Redesigning a minibinder against Paenibacillus dipeptidase

The target was a dipeptidase from Paenibacillus.

Target sequence: MEPANGGISRYGIRFIERLNKLGIIVDTGHCGKQTTLDACRYSQTPVVASHTGVEAIFPHERCKSDEEILAIAGTGGVIGIFAMPWFVHSDPNHTTIDHVLDHMDYVVKLVGVDHVGIGTDWPMSDVMWALVYFKEHIAPKLGFAPGDGPSTETVAGLEKYSYFNNFTRGLVARGYSDGEIAKLMGGNWLRVFEQICG

Starting minibinder, 85 residues: GLDDIKAVRTRFFWRDENGDLRVIVFNYYADGSSDDDFRFDSLDDYLDFIEDYLKDNPDIEYAEIDAYDDPDLDSDDYLSFYWFG

Structure prediction before any mutation:
């Protein structure tokens, strides 16, 4: 979709609208800026980014700009920050949980606490995991189960099955309340899933 | 972006009577290409088929729909859509 003065593809708009009617989650994790903005403009349901980073912290094509973050939040959606070394910190061999939390903090400051979550590539690429996750494990375990998803060995503090405790500790240290932590650790994802899929 | 959708891949997932995961794939190609089993004359016809497939197959548990602005389905740039039964 070309952004300036032009409209967007008639097929692109209709495609999104038809899928919205089926109660389908729209995910911008793999698309560029203009596609993200157009999805947010024309989707009739919340739009998500299942796994992304903050361009303002780490300029990378897979990271979202402030404009995209604002657009996703404006739909009522969720920005999932994922613990992949390439999208979090310039030195992937020394990426820590605090680097992930820096991205989360940035998004919270920009759009508030209701639109941020933990992101993962895992649930979106494996039907078995996705079904187990949504039907049995819809909670703050979003995408960070050891051995079933991306390697946690490249982000210090995630490698020991205790990463939820480390995330919680980090969020407490940064001044988040219990209610805010519950949202960030999975409550926001549950809200969007219930709203779209019902 | 998706101003020119060139291909769409839909994967439908379910468990068979033995509990084994099964998948069926339906692809749309804007250039008029088709997979051997199915031919779709337009994106609208394709989406009609996908909607009917979900209606006619209530055992479907999950679907992943990926829309590409490139006929290469291995492209890293696509918009994803997820349906949960």
């Amino acid at each position: 979709m070309e952004p300036a003065n032009g409209g967007i593809s008639r097929y692109g708009i209709r495609f999104i609208e038809r899928l919205n009617k089926l109660g389908i989650i729209v995910d911008t994790g793999h698309c560029g800026k203009q596609t993200t903005l157009d999805a947010c403009r024309y989707s009739q349901t919340p739009v998500v980014a299942s796994h992304t980073g903050v361009e303002a912290i780490f300029p990378h094509e897979r990271c979202k700009s402030d404009e995209e973050i604002l657009a996703i939040a404006g739909t009522g959606g969720v920005i999932g920050i994922f613990a992949m070394p390439w999208f979090v910190h310039s030195d992937p061999n020394h990426t820590t949980i605090d680097h992930v939390l820096d991205h989360m903090d940035y998004v919270v400051k920009l759009v508030g606490v209701d639109h941020v979550g933990i992101g993962t590539d895992w649930p979106m690429s494996d039907v078995m995991w996705a079904l187990v996750y949504f039907k049995e494990h819809i909670a703050p375990k979003l995408g960070f189960a050891p051995g079933d998803g991306p390697s946690t060995e490249t982000v210090a503090g995630l490698e020991k099955y205790s990463y939820f405790n480390n995330f919680t500790r980090g969020l407490v240290a940064r001044g988040y309340s219990d209610g805010e932590i519950a949202k960030l650790m999975g409550g926001n994802w549950l809200r969007v899933f219930e709203q779209i899929c019902g | 972006g998706l101003d020119d959708i060139k291909a769409v891949r839909t994967r439908f997932f379910w468990r068979d009577e033995n509990g084994d995961l099964r998948v069926i794939v339906f692809n749309y190609y804007a250039d008029g290409s088709s997979d051997d089993d199915f031919r779709f004359d337009s994106l609208d016809d394709y989406l009609d088929f996908i909607e009917d497939y979900l209606k006619d197959n209530p055992d479907i548990e999950y679907a992943e729909i990926d829309a590409y602005d490139d006929p290469d389905l291995d492209s890293d740039d696509y918009l994803s859509f997820y349906w949960f039964g």

All structures and effects on binding described here came from computational prediction, and none was measured.

The first candidate combined F13E and I60V, and the predicted outcome was a gain in binding. On the binder's first strand, F13 had made no steady contact, whereas glutamate formed a hydrogen bond with target S125. Loop position 60 had no lasting partner on the target as either isoleucine or valine. The new bond may have helped, but neither substitution was tried alone. Both were kept, and this candidate became the current lead.

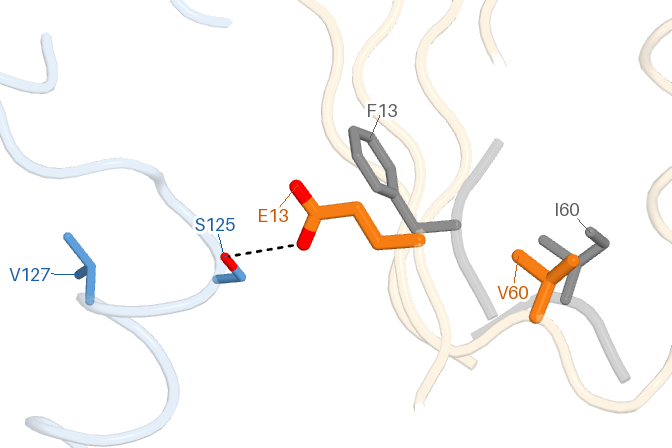
F13E and I60V with target S125 and V127, showing old side chains in gray, new ones in orange and target residues in blue. These views use one predicted model apiece and draw its polar contacts as dashes; only those that persist from model to model count as bonds in the text.

With D44E and W83Y, the binder was expected to bind about as tightly as the current lead. In the binder's helix, D44 had formed a salt bridge and a backbone hydrogen bond with target R18, and the longer glutamate paired with target R14 instead. On the fourth strand, tyrosine kept tryptophan's contact with target I24 but gave up its packing and hydrogen bond with target L22. Binder D3 also lost a backbone hydrogen bond to target S9. These changes came out roughly even, and the pair was not adopted.

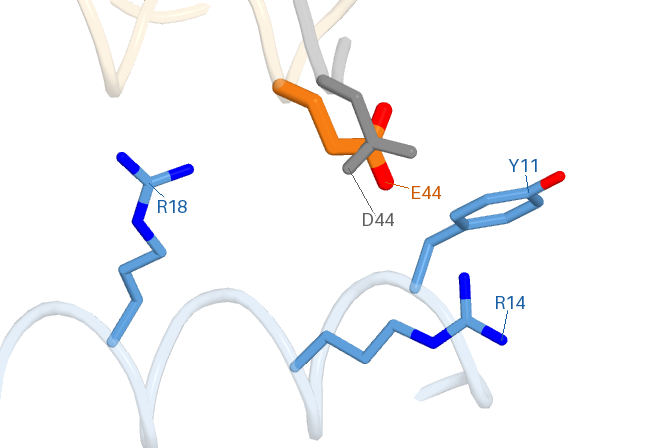
D44E with target Y11, R14 and R18.

With L47K in place, predicted binding fell. This helix leucine had rested against target F15 and R18, and lysine still reached both. Nearby, binder V8 lost contact with target F15 and binder D44 lost its backbone hydrogen bond to target R18, although binder I65 and E51 gained contacts with those two residues. A positive charge probably sat poorly between an aromatic ring and an arginine, so the same partners did not mean the same fit. Leucine stayed.

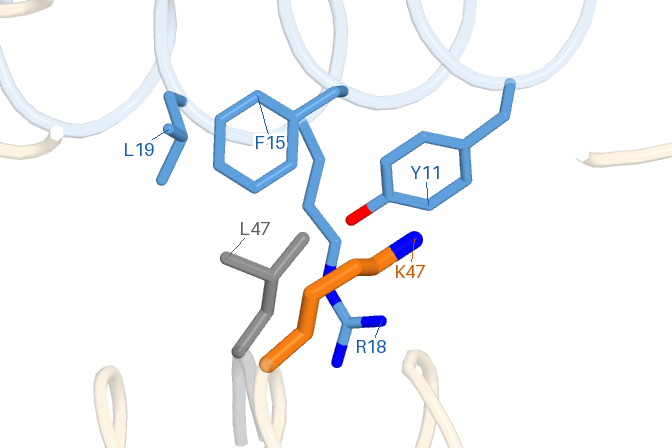
L47K with target Y11, F15, R18 and L19.

S80Y likely disfavored complex formation, according to the prediction. On the binder's fourth strand, serine and tyrosine both made a main-chain hydrogen bond with target D27, and the ring added contact with that residue. However, binder D76 and Y78, in the preceding loop, lost hydrogen bonds to target H30. The bulky ring may have unsettled that loop at a cost greater than its extra packing was worth. The current lead was unchanged.

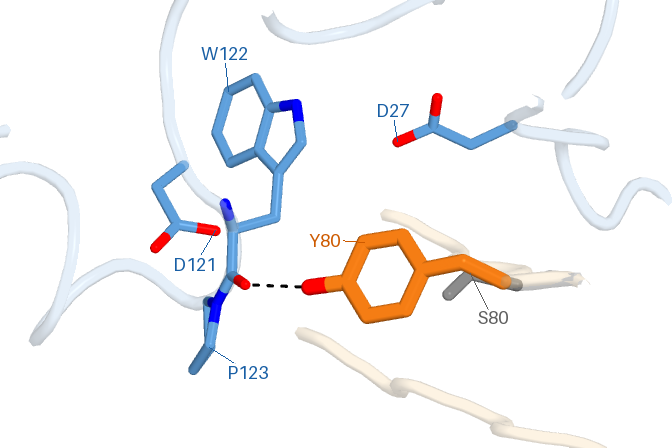
S80Y with target D27, D121, W122 and P123.

The computed outcome of E13Y with Y82H was a gain in binding. On the fourth strand, histidine preserved tyrosine's backbone pairing with target I25 and its hydrogen bond and contact with target D27, while shedding packing against target I25 and M124. Binder position 13 lost its hydrogen bond to target S125, and binder Y62 lost touch with that serine too, so those contacts were evidently dispensable. A compact polar ring may have suited the space beside target D27, though the credit could not be divided. Both substitutions entered the current lead.

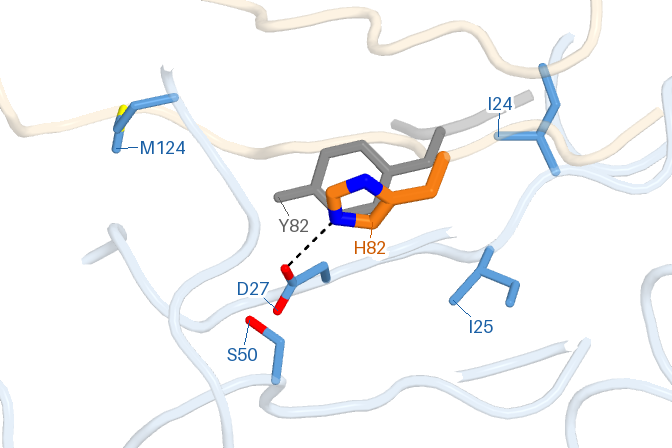
Y82H with target I24, I25, D27, S50 and M124.

With E51G and I65L, the binder was expected to bind less tightly. Glycine removed a salt bridge from the helix to target R18 and left only a glancing contact with target L22. On the third strand, I65 had merely brushed target F15, L19 and I24, while leucine settled against the last of these. The missing charge pair and glycine's tendency to destabilize helices were plausible causes, but the leucine could have contributed. Neither was kept.

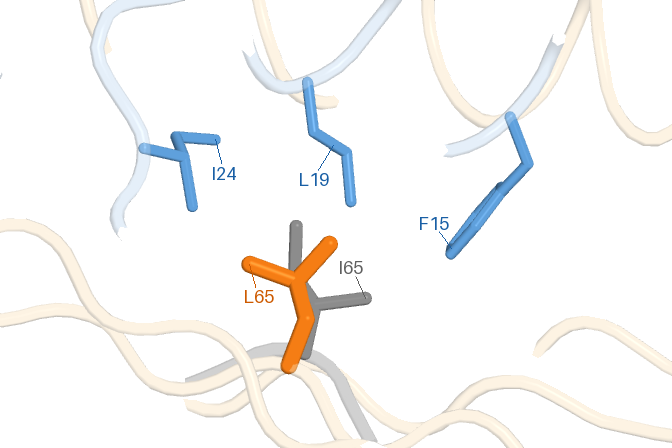
I65L with target F15, L19 and I24.

With L47K and D77L in place, predicted binding fell sharply. In the current lead, binder L47 lay against target F15 and R18, and binder loop residue D77 grazed target H30, C31 and G32. The candidate could not be placed reliably on the target, so there were no new contacts to interpret. L47K had already been unfavorable alone in an earlier lead, but the share due to D77L remained unknown. Both were dropped.

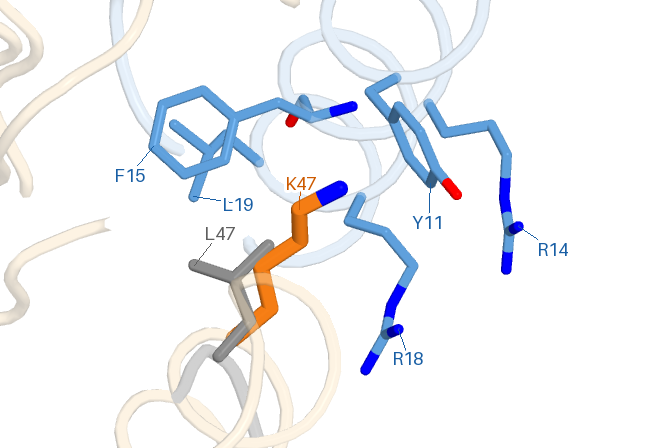
L47K with target Y11, R14, F15, R18 and L19.

W83Y, this time alone, was predicted to favor complex formation. In the current lead, tryptophan contacted only target I24, and tyrosine did the same. The differences lay nearby, where binder I65 gained contact with target L19 and binder F81 lost contact with target I24. The smaller ring may have let its hydrophobic neighbors settle better. Its earlier neutral showing could have reflected either the accompanying D44E or the different background. This candidate became the current lead.

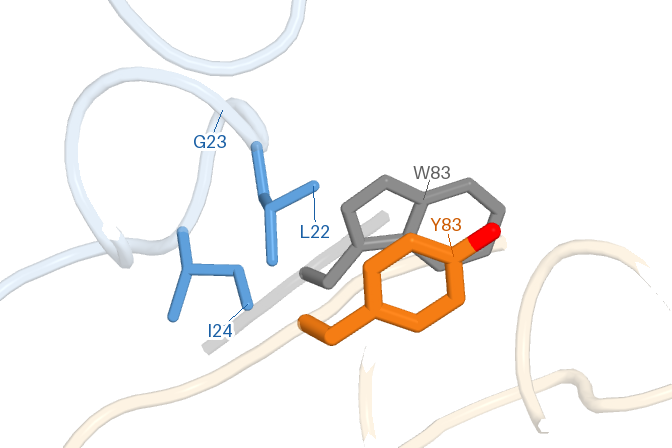
W83Y with target L22, G23 and I24.

The modelled outcome of D76W with F81I was a large loss of binding. In the binder's loop, tryptophan retained a backbone hydrogen bond to target H30 but lost aspartate's additional hydrogen bond there and its salt bridge with target R62. On the fourth strand, isoleucine still met target F15, L19 and V26 but exchanged target I16 for I24. Binder L79 also traded target T35 for C31. Either the missing charge or poorer filling of the hydrophobic patch could have been responsible, and the candidate was set aside.

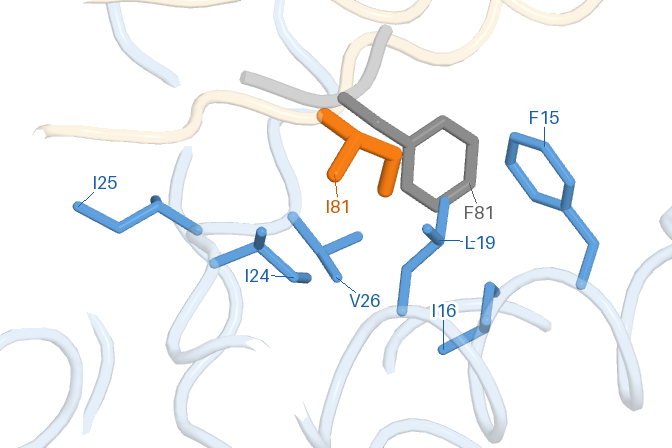
F81I with target F15, I16, L19, I24, I25 and V26.

With L47Y and A67Q, weaker binding was expected. Tyrosine in the helix kept contact with target F15 but not R18. On the third strand, the small alanine had fitted against target F15, whereas glutamine only skimmed it and target G12. Binder I5, V8 and F81 all lost their contacts with target F15 as well, suggesting that added bulk disrupted the cluster around that ring. The current lead stood.

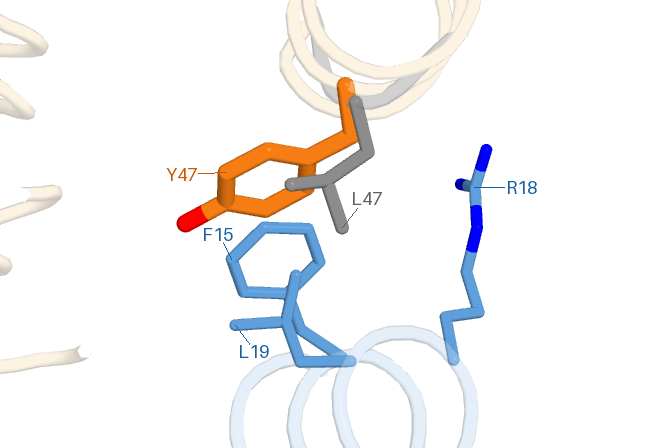
L47Y with target F15, R18 and L19.

With L2K and F84W in place, computed binding fell. Near the binder's N terminus, leucine had touched target I16, but lysine made only faint contact with target G6. On the fourth strand, F84 had nestled among target I25, W122 and F193, and tryptophan retained only W122. Binder L43 picked up target Y11. Both substituted sites lost hydrophobic packing, so either could have explained the decline, and neither substitution was retained.

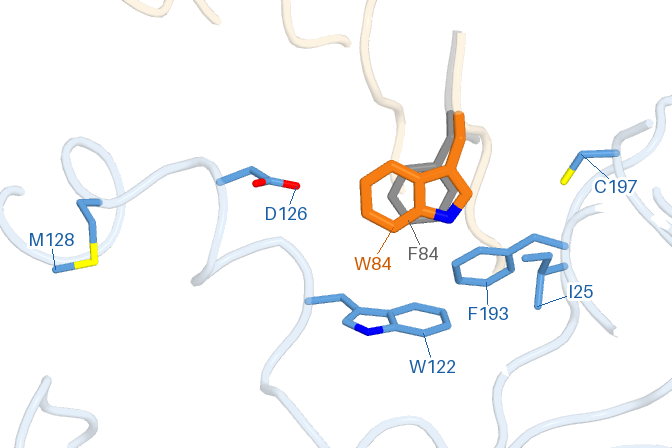
F84W with target I25, W122, F193 and C197.

H82N likely disfavored complex formation in the model. Asparagine maintained the strand's backbone pairing with target I25 and its contact with target W122, but lost histidine's hydrogen bond and packing with target D27. A new contact between binder Y62 and target W122 did not make up the difference. As a single substitution, this supported the value of reaching target D27, which both tyrosine and histidine had done. Histidine stayed.

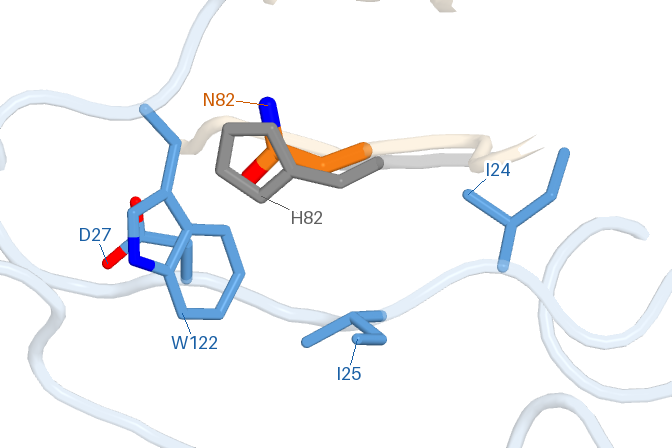
H82N with target I24, I25, D27 and W122.

The predicted outcome of D76E was no real change in binding. Glutamate kept the loop's backbone hydrogen bond to target H30 but lost the other hydrogen bond to it and the salt bridge with target R62. Tryptophan had lost the same interactions, so their absence alone probably did not explain the large drop with D76W and F81I. That left F81I or tryptophan's bulk as likelier causes. The current lead kept aspartate.

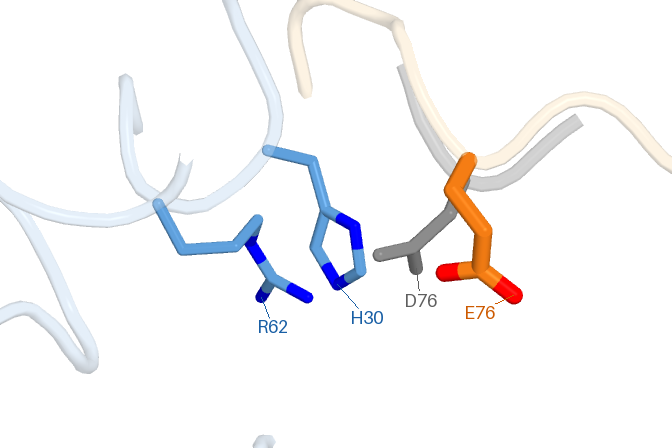
D76E with target H30 and R62.

With R15T, the binder was expected to bind just as tightly. Neither arginine nor threonine at this first-strand position engaged the target steadily, which was consistent with the level result. Binder L21 gained a contact with target V127 without evident benefit, and the substitution was not carried forward.

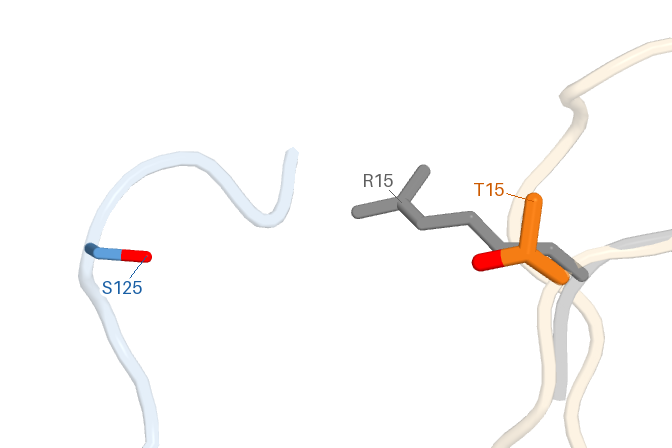
R15T with target S125.

With L2I and S80D in place, modelled binding stayed level. Isoleucine preserved the N-terminal loop's contact with target I16 and added target T35, while binder F81 regained target I24. Aspartate kept the strand's backbone bond with target D27 and lay against it, bringing like charges close together. Extra packing may have offset repulsion, or both effects may have been small. The current lead remained as it was.

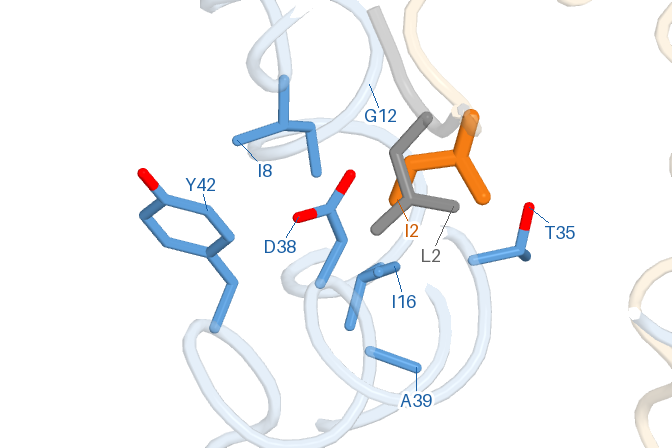
L2I with target I8, G12, I16, T35, D38, A39 and Y42.

I5K with Y62V was predicted to strongly disfavor complex formation. Binder loop residue I5 had leaned on target F15, whereas lysine found no steady partner. On the third strand, Y62 had contacted target M128, and valine met target P123 instead. The whole binder shifted, and its L79 gained contact with target C31. Losing nonpolar support at separate parts of the interface may have caused the movement, although the two effects were not isolated. Both substitutions were discarded.

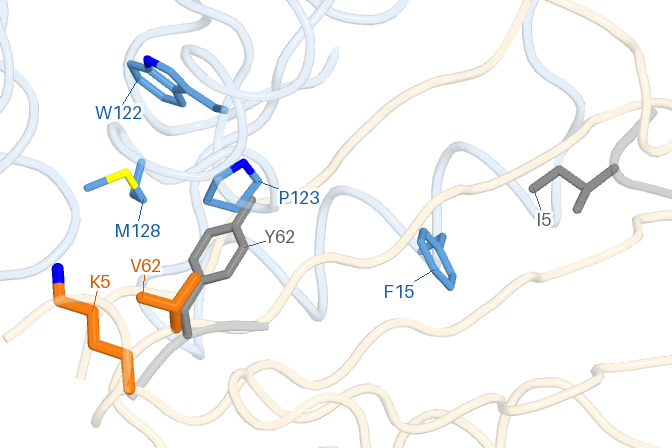
Y62V and I5K with target F15, W122, P123 and M128.

The computed outcome of L47F with F84Y was a loss of binding. Phenylalanine in the helix still touched target F15 and R18, but the binder shifted, and its L43 moved from target F15 to Y11. Tyrosine at binder position 84 held on to target I25 while losing target W122 and F193. Crowding at position 47 or a hydroxyl in the nonpolar site at position 84 could each have contributed. Neither was adopted.

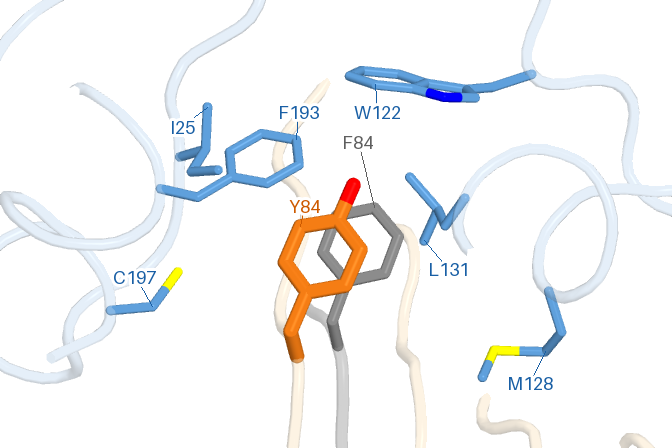
F84Y with target I25, W122, M128, L131, F193 and C197.

The best design overall was the candidate made by adding W83Y alone. It differed from the start by F13Y, I60V, Y82H and W83Y, had far better predicted binding, and formed a confidently modelled interface.

Final sequence: GLDDIKAVRTRFYWRDENGDLRVIVFNYYADGSSDDDFRFDSLDDYLDFIEDYLKDNPDVEYAEIDAYDDPDLDSDDYLSFHYFG

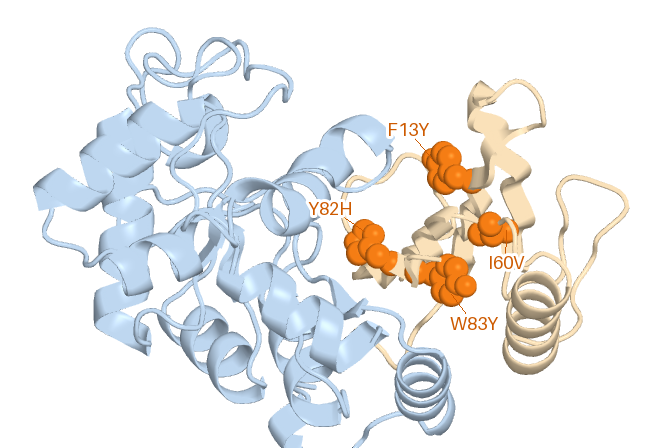
The whole final complex, with the target in pale blue, the binder in pale orange and the side chains that differ from the start as orange spheres.

Taken together, the predictions favored a binder whose fourth strand and preceding loop paired with the target's backbone, through binder Y78 with target H30 and C31, binder S80 with target D27, and binder H82 with target I25. Along that strand they preferred a small residue at 80, a polar ring able to hydrogen bond with target D27 at 82, and tyrosine over tryptophan at 83. Phenylalanine appeared to suit both binder position 81, against target F15, I16, L19 and V26, and position 84, against target I25, W122 and F193, though that evidence came from paired substitutions.

They also favored modestly sized nonpolar side chains around target F15, supplied by binder I5, V8, L43, L47 and A67, with an aliphatic residue at binder position 2 near target I16. Beside this cluster, the binder's acidic D44, D48 and E51 complemented target R18. Binder positions 15 and 76 tolerated threonine and glutamate, respectively. The clearest things to avoid were lysine at 47, a bulky ring at 80 and a side chain at 82 that fell short of target D27. The paired candidates also cautioned against lysine at 2 or 5, glycine at 51, valine at 62 and extra bulk around target F15.